Engineer: The target is an archaeal HTH arsR-type domain-containing protein: MAIIGSAKKELLEAIGREPSHGYELSERVGISKSSVYDHLGDLFESDLVKFKKRGRRKVYELTDKGEKLLEALE

The starting antibody Fv is: VH: QVQLLESGAVLARPGTSVKISCKASGFTFTSSSMHWVKQRPGQGLEWIGGNEPDDGEPMYDPKFQGRVTITADTSTSTVFMELSSLRSEDTAVYYCAREYFGGLPYWGQGTLVTVSS VL: DIQMTQSPSSLSASVGDRVTITCKASQDIDDLLSWYQQKPEKAPKSLIYYASRLADGVPSRFSGSGSGTDYTLTISSLQPEDFATYYCLQDYDLPWTFGGGTKVEIK

Predicted structure:
Amino acid sequence: MAIIGSAKKELLEAIGREPSHGYELSERVGISKSSVYDHLGDLFESDLVKFKKRGRRKVYELTDKGEKLLEALE
Amino acid sequence: QVQLLESGAVLARPGTSVKISCKASGFTFTSSSMHWVKQRPGQGLEWIGGNEPDDGEPMYDPKFQGRVTITADTSTSTVFMELSSLRSEDTAVYYCAREYFGGLPYWGQGTLVTVSS
Amino acid sequence: DIQMTQSPSSLSASVGDRVTITCKASQDIDDLLSWYQQKPEKAPKSLIYYASRLADGVPSRFSGSGSGTDYTLTISSLQPEDFATYYCLQDYDLPWTFGGGTKVEIK
Repeated sequence: MAIIGSAKKELLEAIGREPSHGYELSERVGISKSSVYDHLGDLFESDLVKFKKRGRRKVYELTDKGEKLLEALE
Repeated sequence: QVQLLESGAVLARPGTSVKISCKASGFTFTSSSMHWVKQRPGQGLEWIGGNEPDDGEPMYDPKFQGRVTITADTSTSTVFMELSSLRSEDTAVYYCAREYFGGLPYWGQGTLVTVSS
Repeated sequence: DIQMTQSPSSLSASVGDRVTITCKASQDIDDLLSWYQQKPEKAPKSLIYYASRLADGVPSRFSGSGSGTDYTLTISSLQPEDFATYYCLQDYDLPWTFGGGTKVEIK
């Protein structure tokens, strides 16, 4: 089982509770916006999160793989 | 390696339509949105629209709404842009580009569409 | 729609000069800004994404900075291959909008 950092786990949990914009995640997780985008980049490269447009803006969601990883961490 | 190969140059008459294509390879086609960008000779870049990767839903700049149709064929990993009621100002290079994490890192070679009478 | 005002529209510089190019958004775009380089008759090439992140294979003399509405691309020491046109793009809100471009020419 892969080891995941606490900030990345918190981001996955936050996104899993509801699809979110990047700026919302910074507030909800309590880390800098720069750190959010660093972690989202890693999560996207690992196929754990995806993004799409809802209305006019980009929203982050879990992939199926991301959902399964969260379930395994519980 | 990601590759976007666009269809060849088109010479068209005003009032007709053109449909150009962008064949993608080197990634899971449904993992990211594909976009079209217009560049008139000597001018800047202009976003036309794109489509969502999972359901194929198109999105358009309102300036192009009604004349542009963007579609995708997942079985051939190909995105299409059809432009109708062609005018001389539609003479441009049309790029396809793949949205990835952060902007548009992957671009096709461009398709020149020339509209002349 | 978000307007992107890019300046200057052109500039002349010598090899070795420090060059700065700015983009100003009509509203906060949450660092969702990218920079592209385009040479004549070629597709744009990604340089910077998320305001400050260097794209793969891009030389470290390129850097991006800024936040909110004001963003800057810097070339710390201009090289011969850097004479090109540069564009910013906001991908915060649809429709996506490019800046008007900055042509960097040899002095």

What is the site like?

Analyst: Target helices present Tyr37 and Phe44, while neighboring strands and a loop carry Phe51 and the basic Lys52, Lys53, Arg56, Arg57 and Lys58. Binder residues take H: or L: for heavy or light chain, numbered sequentially along each; target residues have no prefix. All structures here are modeled, so every effect on binding is a prediction.

Engineer: What does L:Y92F do in CDR-L3?

Analyst: Predicted binding is improved, making this the reference. Tyrosine hydrogen-bonds to Arg57 and packs against it. Phenylalanine gives up the bond, keeps the packing and also meets Tyr23, suggesting that the ring matters more than the hydroxyl.

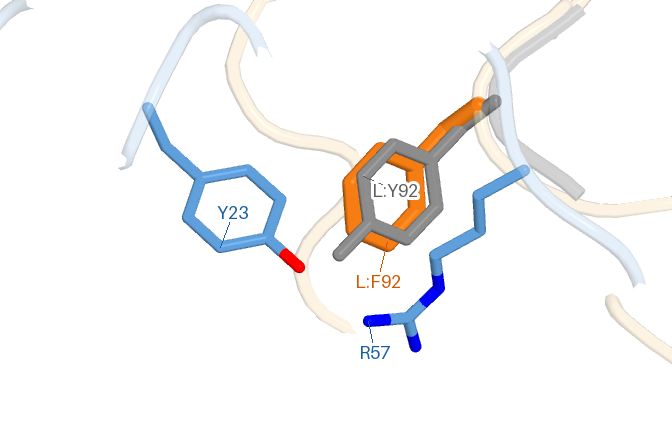
L:Y92F beside Tyr23 and Arg57, with the old side chain gray, the new one orange and target residues blue. Dashes in these pictures mark polar contacts in a single prediction; the description keeps to bonds found in a majority of the models.

Engineer: And L:D93R next door?

Analyst: Predicted binding is essentially unchanged, so the reference stays. Aspartate's salt bridges to Arg56 and Arg57 give way to a positive charge near both. That would ordinarily be unfavorable, so these bridges probably contribute little.

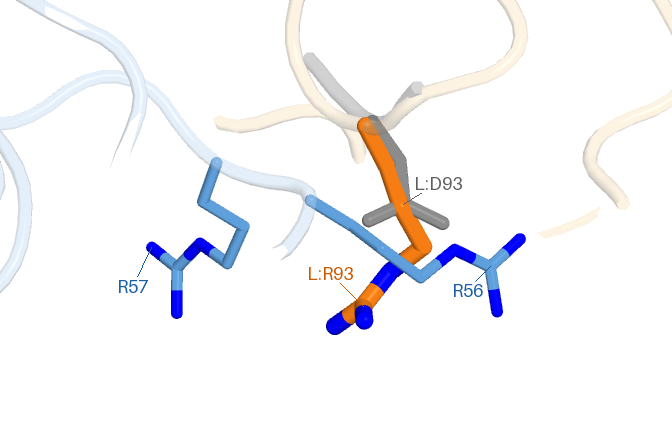
L:D93R with Arg56 and Arg57.

Engineer: How about L:L94W, in the same loop?

Analyst: It ranks far worse and is dropped. Leucine rests against Arg56, and its backbone hydrogen-bonds to that residue. With tryptophan, the complex cannot be modeled reliably. The large ring may not fit, but there are no trustworthy contacts to confirm that.

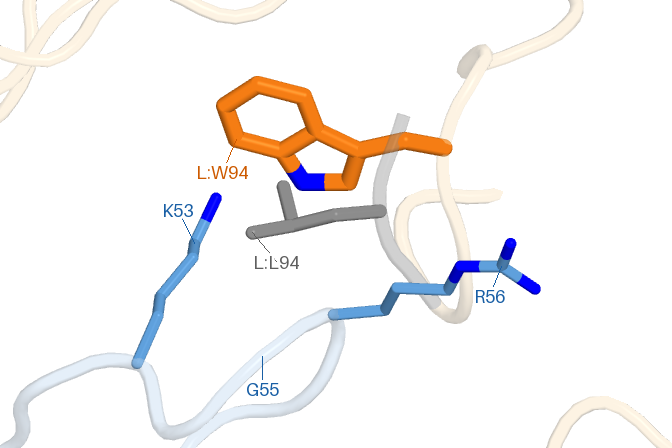
L:L94W with Lys53, Gly55 and Arg56.

Engineer: What comes of H:S31N+H:F101P?

Analyst: The pair is predicted to boost binding greatly and becomes the reference. In CDR-H1, serine has no stable contact, whereas asparagine hydrogen-bonds to Asp47, lies against Lys50 and pairs backbones with Phe51. In CDR-H3, phenylalanine touches Gly41 and Phe44; proline nestles among Phe44, Phe51 and Tyr60, with a backbone hydrogen bond to Lys58. H:Thr28, H:Ser32 and H:Arg98 also gain contacts. The compact ring may let both loops settle closer, though either substitution could drive the gain.

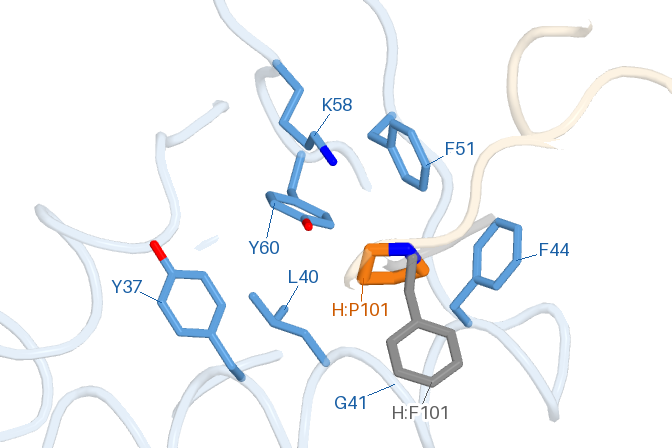
H:F101P with Phe44, Phe51, Lys58 and Tyr60.

Engineer: Back in CDR-L3, what about L:D93T+L:W96Y?

Analyst: This ranks better, and both are carried forward. Threonine only grazes Arg56 and Arg57, losing the salt bridges. Tryptophan's packing on Lys53 gives way to tyrosine's faint contact with Lys53 and Lys58. L:Asp91 gains packing against Lys58, but the contacts do not readily explain the improvement or apportion it.

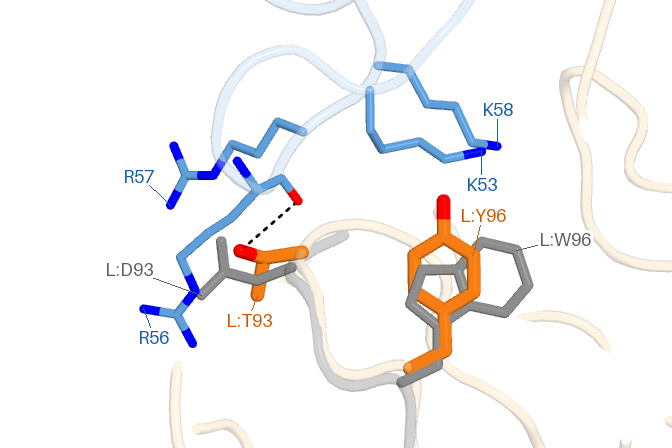
L:D93T+L:W96Y with Lys53, Arg56, Arg57 and Lys58.

Engineer: How does H:S33Q+H:D55W fare?

Analyst: It is expected to hurt, so the reference holds. In CDR-H1, glutamine keeps serine's hydrogen bond to Lys53 and adds packing and a hydrogen bond with Phe51. In CDR-H2, tryptophan trades the Lys52 salt bridge for packing. H:Thr28 loses its bond to Asp47 and H:Asn31 its backbone pairing, so the added bulk may unsettle CDR-H1.

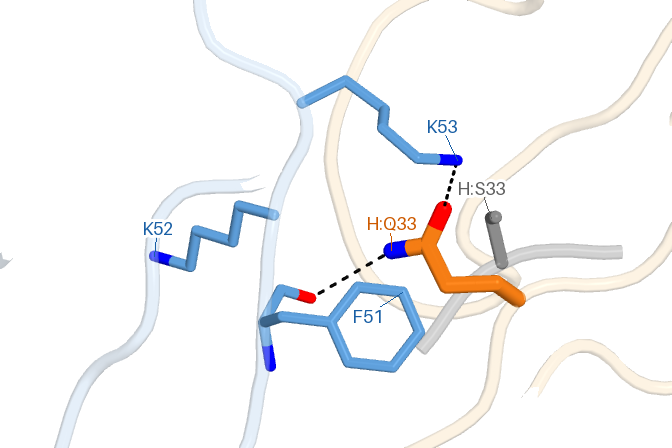
H:S33Q with Phe51, Lys52 and Lys53.

Engineer: What about H:Y100F in CDR-H3?

Analyst: It ranks about level and is not adopted. Both rings lie against Phe44 and Glu45, although the backbone hydrogen bond to Lys58 disappears. The hydroxyl seems dispensable.

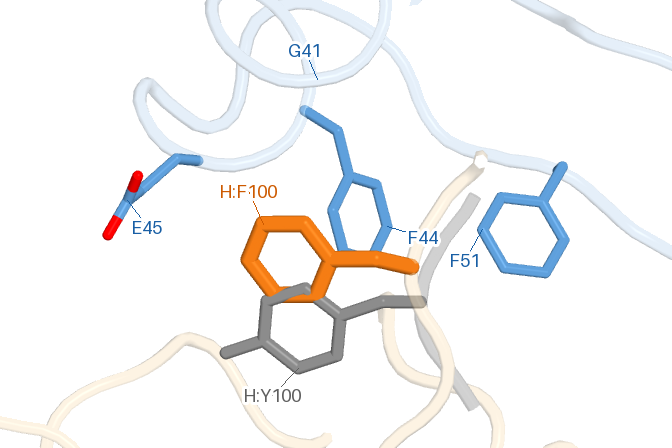
H:Y100F with Phe44 and Glu45.

Engineer: And two tyrosines, H:N31Y+H:D55Y?

Analyst: Predicted binding is sharply reduced, and the pair is rejected. H:Tyr31 merely brushes Phe44, abandoning asparagine's contacts with Asp47, Lys50 and Phe51. H:Tyr55 loses the Lys52 bridge and finds no lasting partner. The binder shifts, and L:Asp30 loses its hydrogen bond to Tyr37. The rings may be too large, but their effects cannot be separated.

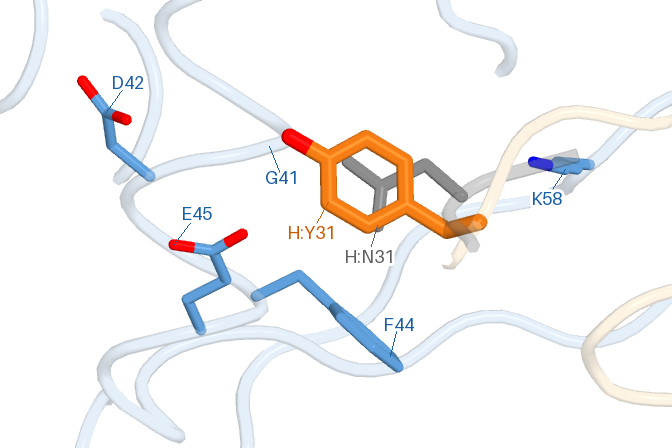
H:N31Y near Phe44 and Glu45, with the old binder laid onto the new pose.

Engineer: What happens with H:D55E+L:Y96A?

Analyst: It is far inferior by the score, so neither is kept. Glutamate preserves the Lys52 bridge and adds packing, while alanine loses tyrosine's slight contact with Lys53 and Lys58. H:Asn31 also loses its backbone pairing. Removing the ring might leave a gap that destabilizes the loops, but the longer acid could also be responsible.

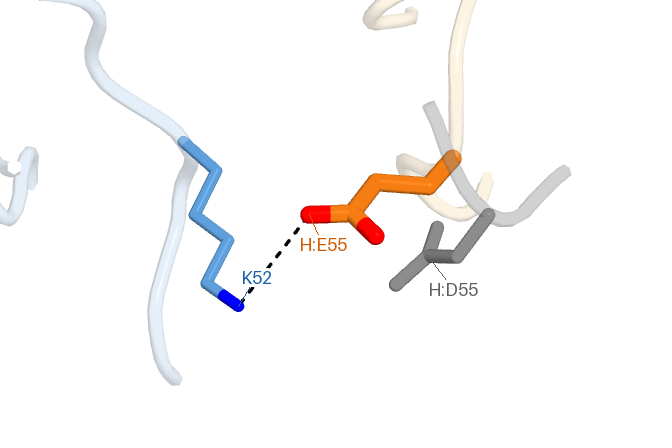
H:D55E with Lys52.

Engineer: What about going smaller with H:S33G+H:D55S?

Analyst: Predicted binding hardly moves, and the reference stands. Glycine loses the hydrogen bond to Lys53, and serine loses the bridge to Lys52. Neither interaction appears essential, which suggests that losing the bridge does not by itself explain the earlier declines.

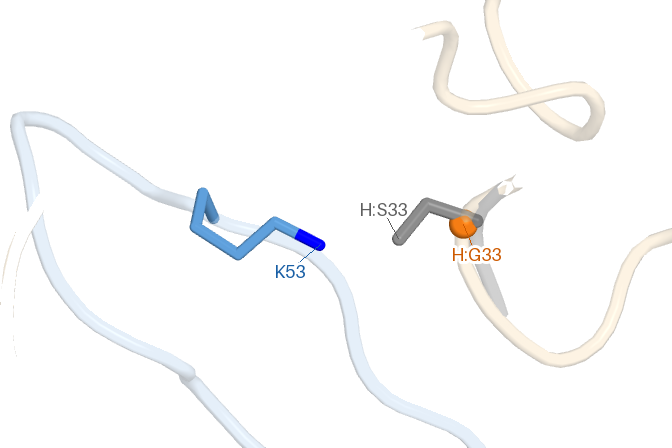
H:S33G with Lys53.

Engineer: Does H:H35Q, in CDR-H1, change anything?

Analyst: It ranks about the same and is left out. Histidine and glutamine both sit at the fringe of Lys53. The H:Asn31 backbone pairing disappears here too, so that bond alone is a poor guide to outcome.

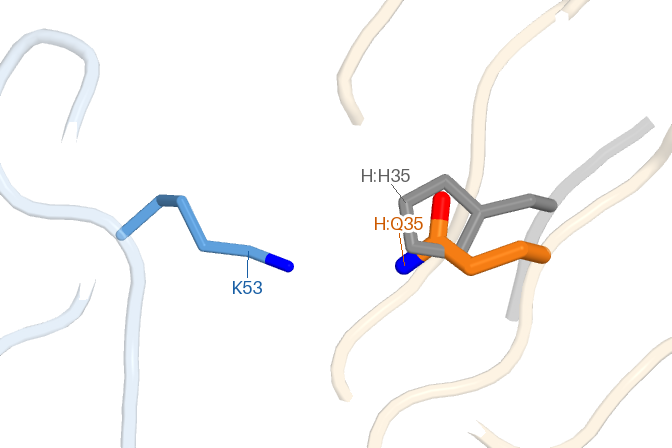
H:H35Q with Lys53.

Engineer: And L:F92I+L:L94H in CDR-L3?

Analyst: This is predicted to diminish binding and is discarded. Isoleucine leaves Tyr23 and Arg57 for Arg56, with a backbone hydrogen bond to Lys53. Histidine retains leucine's packing on Lys53 but loses the packing and backbone bonds with Arg56. H:Ser33, H:Glu52 and H:Met59 all lose contacts with Lys53, so the pair seems to disturb how the target's loop is seated.

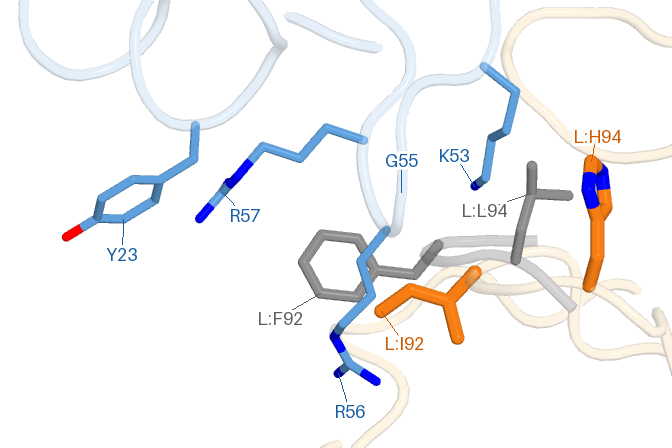
L:F92I+L:L94H with Tyr23, Lys53, Arg56 and Arg57.

Engineer: What do two acids do, H:H35E+L:T93E?

Analyst: Predicted binding is about unchanged, so the reference remains. Where histidine and threonine make only glancing contact, H:Glu35 bridges to Lys53 and L:Glu93 to Arg56 and Arg57. The cost of stripping water from these charges may cancel their attraction.

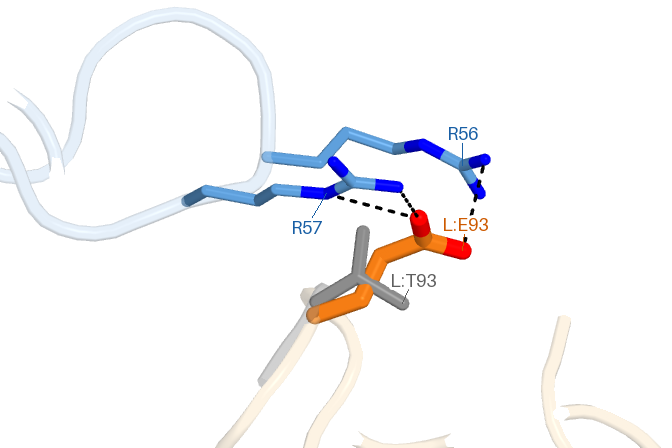
L:T93E with Arg56 and Arg57.

Engineer: And H:D54E in CDR-H2?

Analyst: It is expected neither to help nor to hurt, and is not retained. Aspartate only skims Lys50 and Lys52, while the longer glutamate packs against Lys50 and forms a salt bridge. A bridge to a flexible lysine may be worth little.

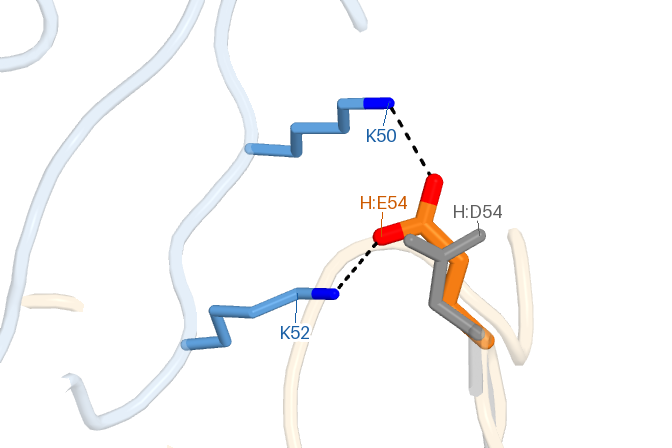
H:D54E with Lys50 and Lys52.

Engineer: What does H:P101Y do in CDR-H3?

Analyst: It ranks much worse, and proline stays. Tyrosine touches Phe44 and Glu45, giving up Phe51, Tyr60 and the backbone bond to Lys58. H:Thr28, H:Asn31 and H:Ser32 lose contacts too. This single substitution supports the idea that proline suits the aromatic cluster better than a large ring does.

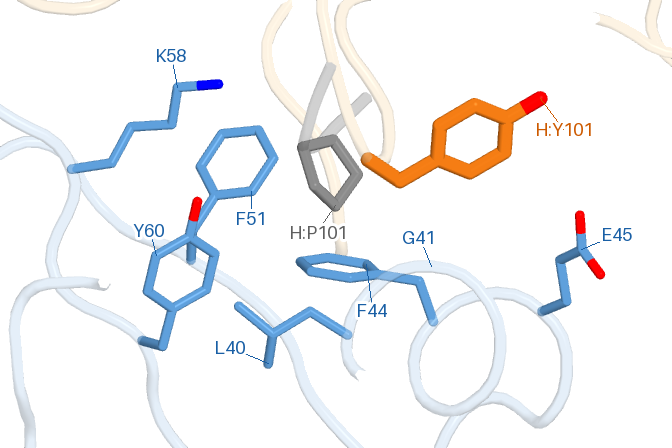
H:P101Y with Phe44, Glu45, Phe51, Lys58 and Tyr60.

Engineer: Which design is best overall?

Analyst: The reference from step five, carrying H:S31N+H:F101P+L:Y92F+L:D93T+L:W96Y. It ranks far better than the start, and its interface is predicted with confidence.

Its sequence is: VH: QVQLLESGAVLARPGTSVKISCKASGFTFTNSSMHWVKQRPGQGLEWIGGNEPDDGEPMYDPKFQGRVTITADTSTSTVFMELSSLRSEDTAVYYCAREYPGGLPYWGQGTLVTVSS VL: DIQMTQSPSSLSASVGDRVTITCKASQDIDDLLSWYQQKPEKAPKSLIYYASRLADGVPSRFSGSGSGTDYTLTISSLQPEDFATYYCLQDFTLPYTFGGGTKVEIK

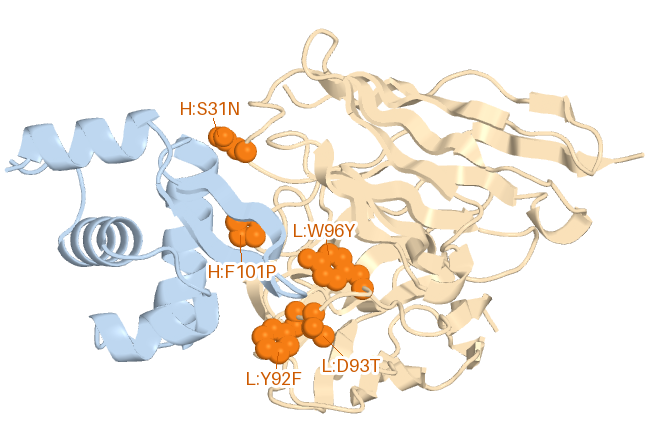
The whole final complex, with the target pale blue, the binder pale orange and side chains that differ from the start as orange spheres.

Engineer: So what does this target want from a binder?

Analyst: The predictions favor a compact proline at H:101 against Phe44, Phe51 and Tyr60, alongside a small polar asparagine at H:31 that reaches Asp47. They favor phenylalanine at L:92 against Tyr23 and Arg57, and leucine at L:94 with its backbone bonded to Arg56. Either tyrosine or phenylalanine serves at H:100. Threonine at L:93 and tyrosine at L:96 are favored as a pair.

H:Glu52, H:Glu99 and L:Asp91 bridge to Lys53 or Lys58, and L:Leu32 and L:Tyr50 cover Tyr37, though no step tests these positions. Extra salt bridges bring no predicted gain despite the basic surface. The predictions argue most directly against tryptophan at L:94 and tyrosine at H:101. With less certainty, because the substitutions come in pairs, they also disfavor bulk at H:31, H:33 and H:55, and removing the ring at L:92 or L:96.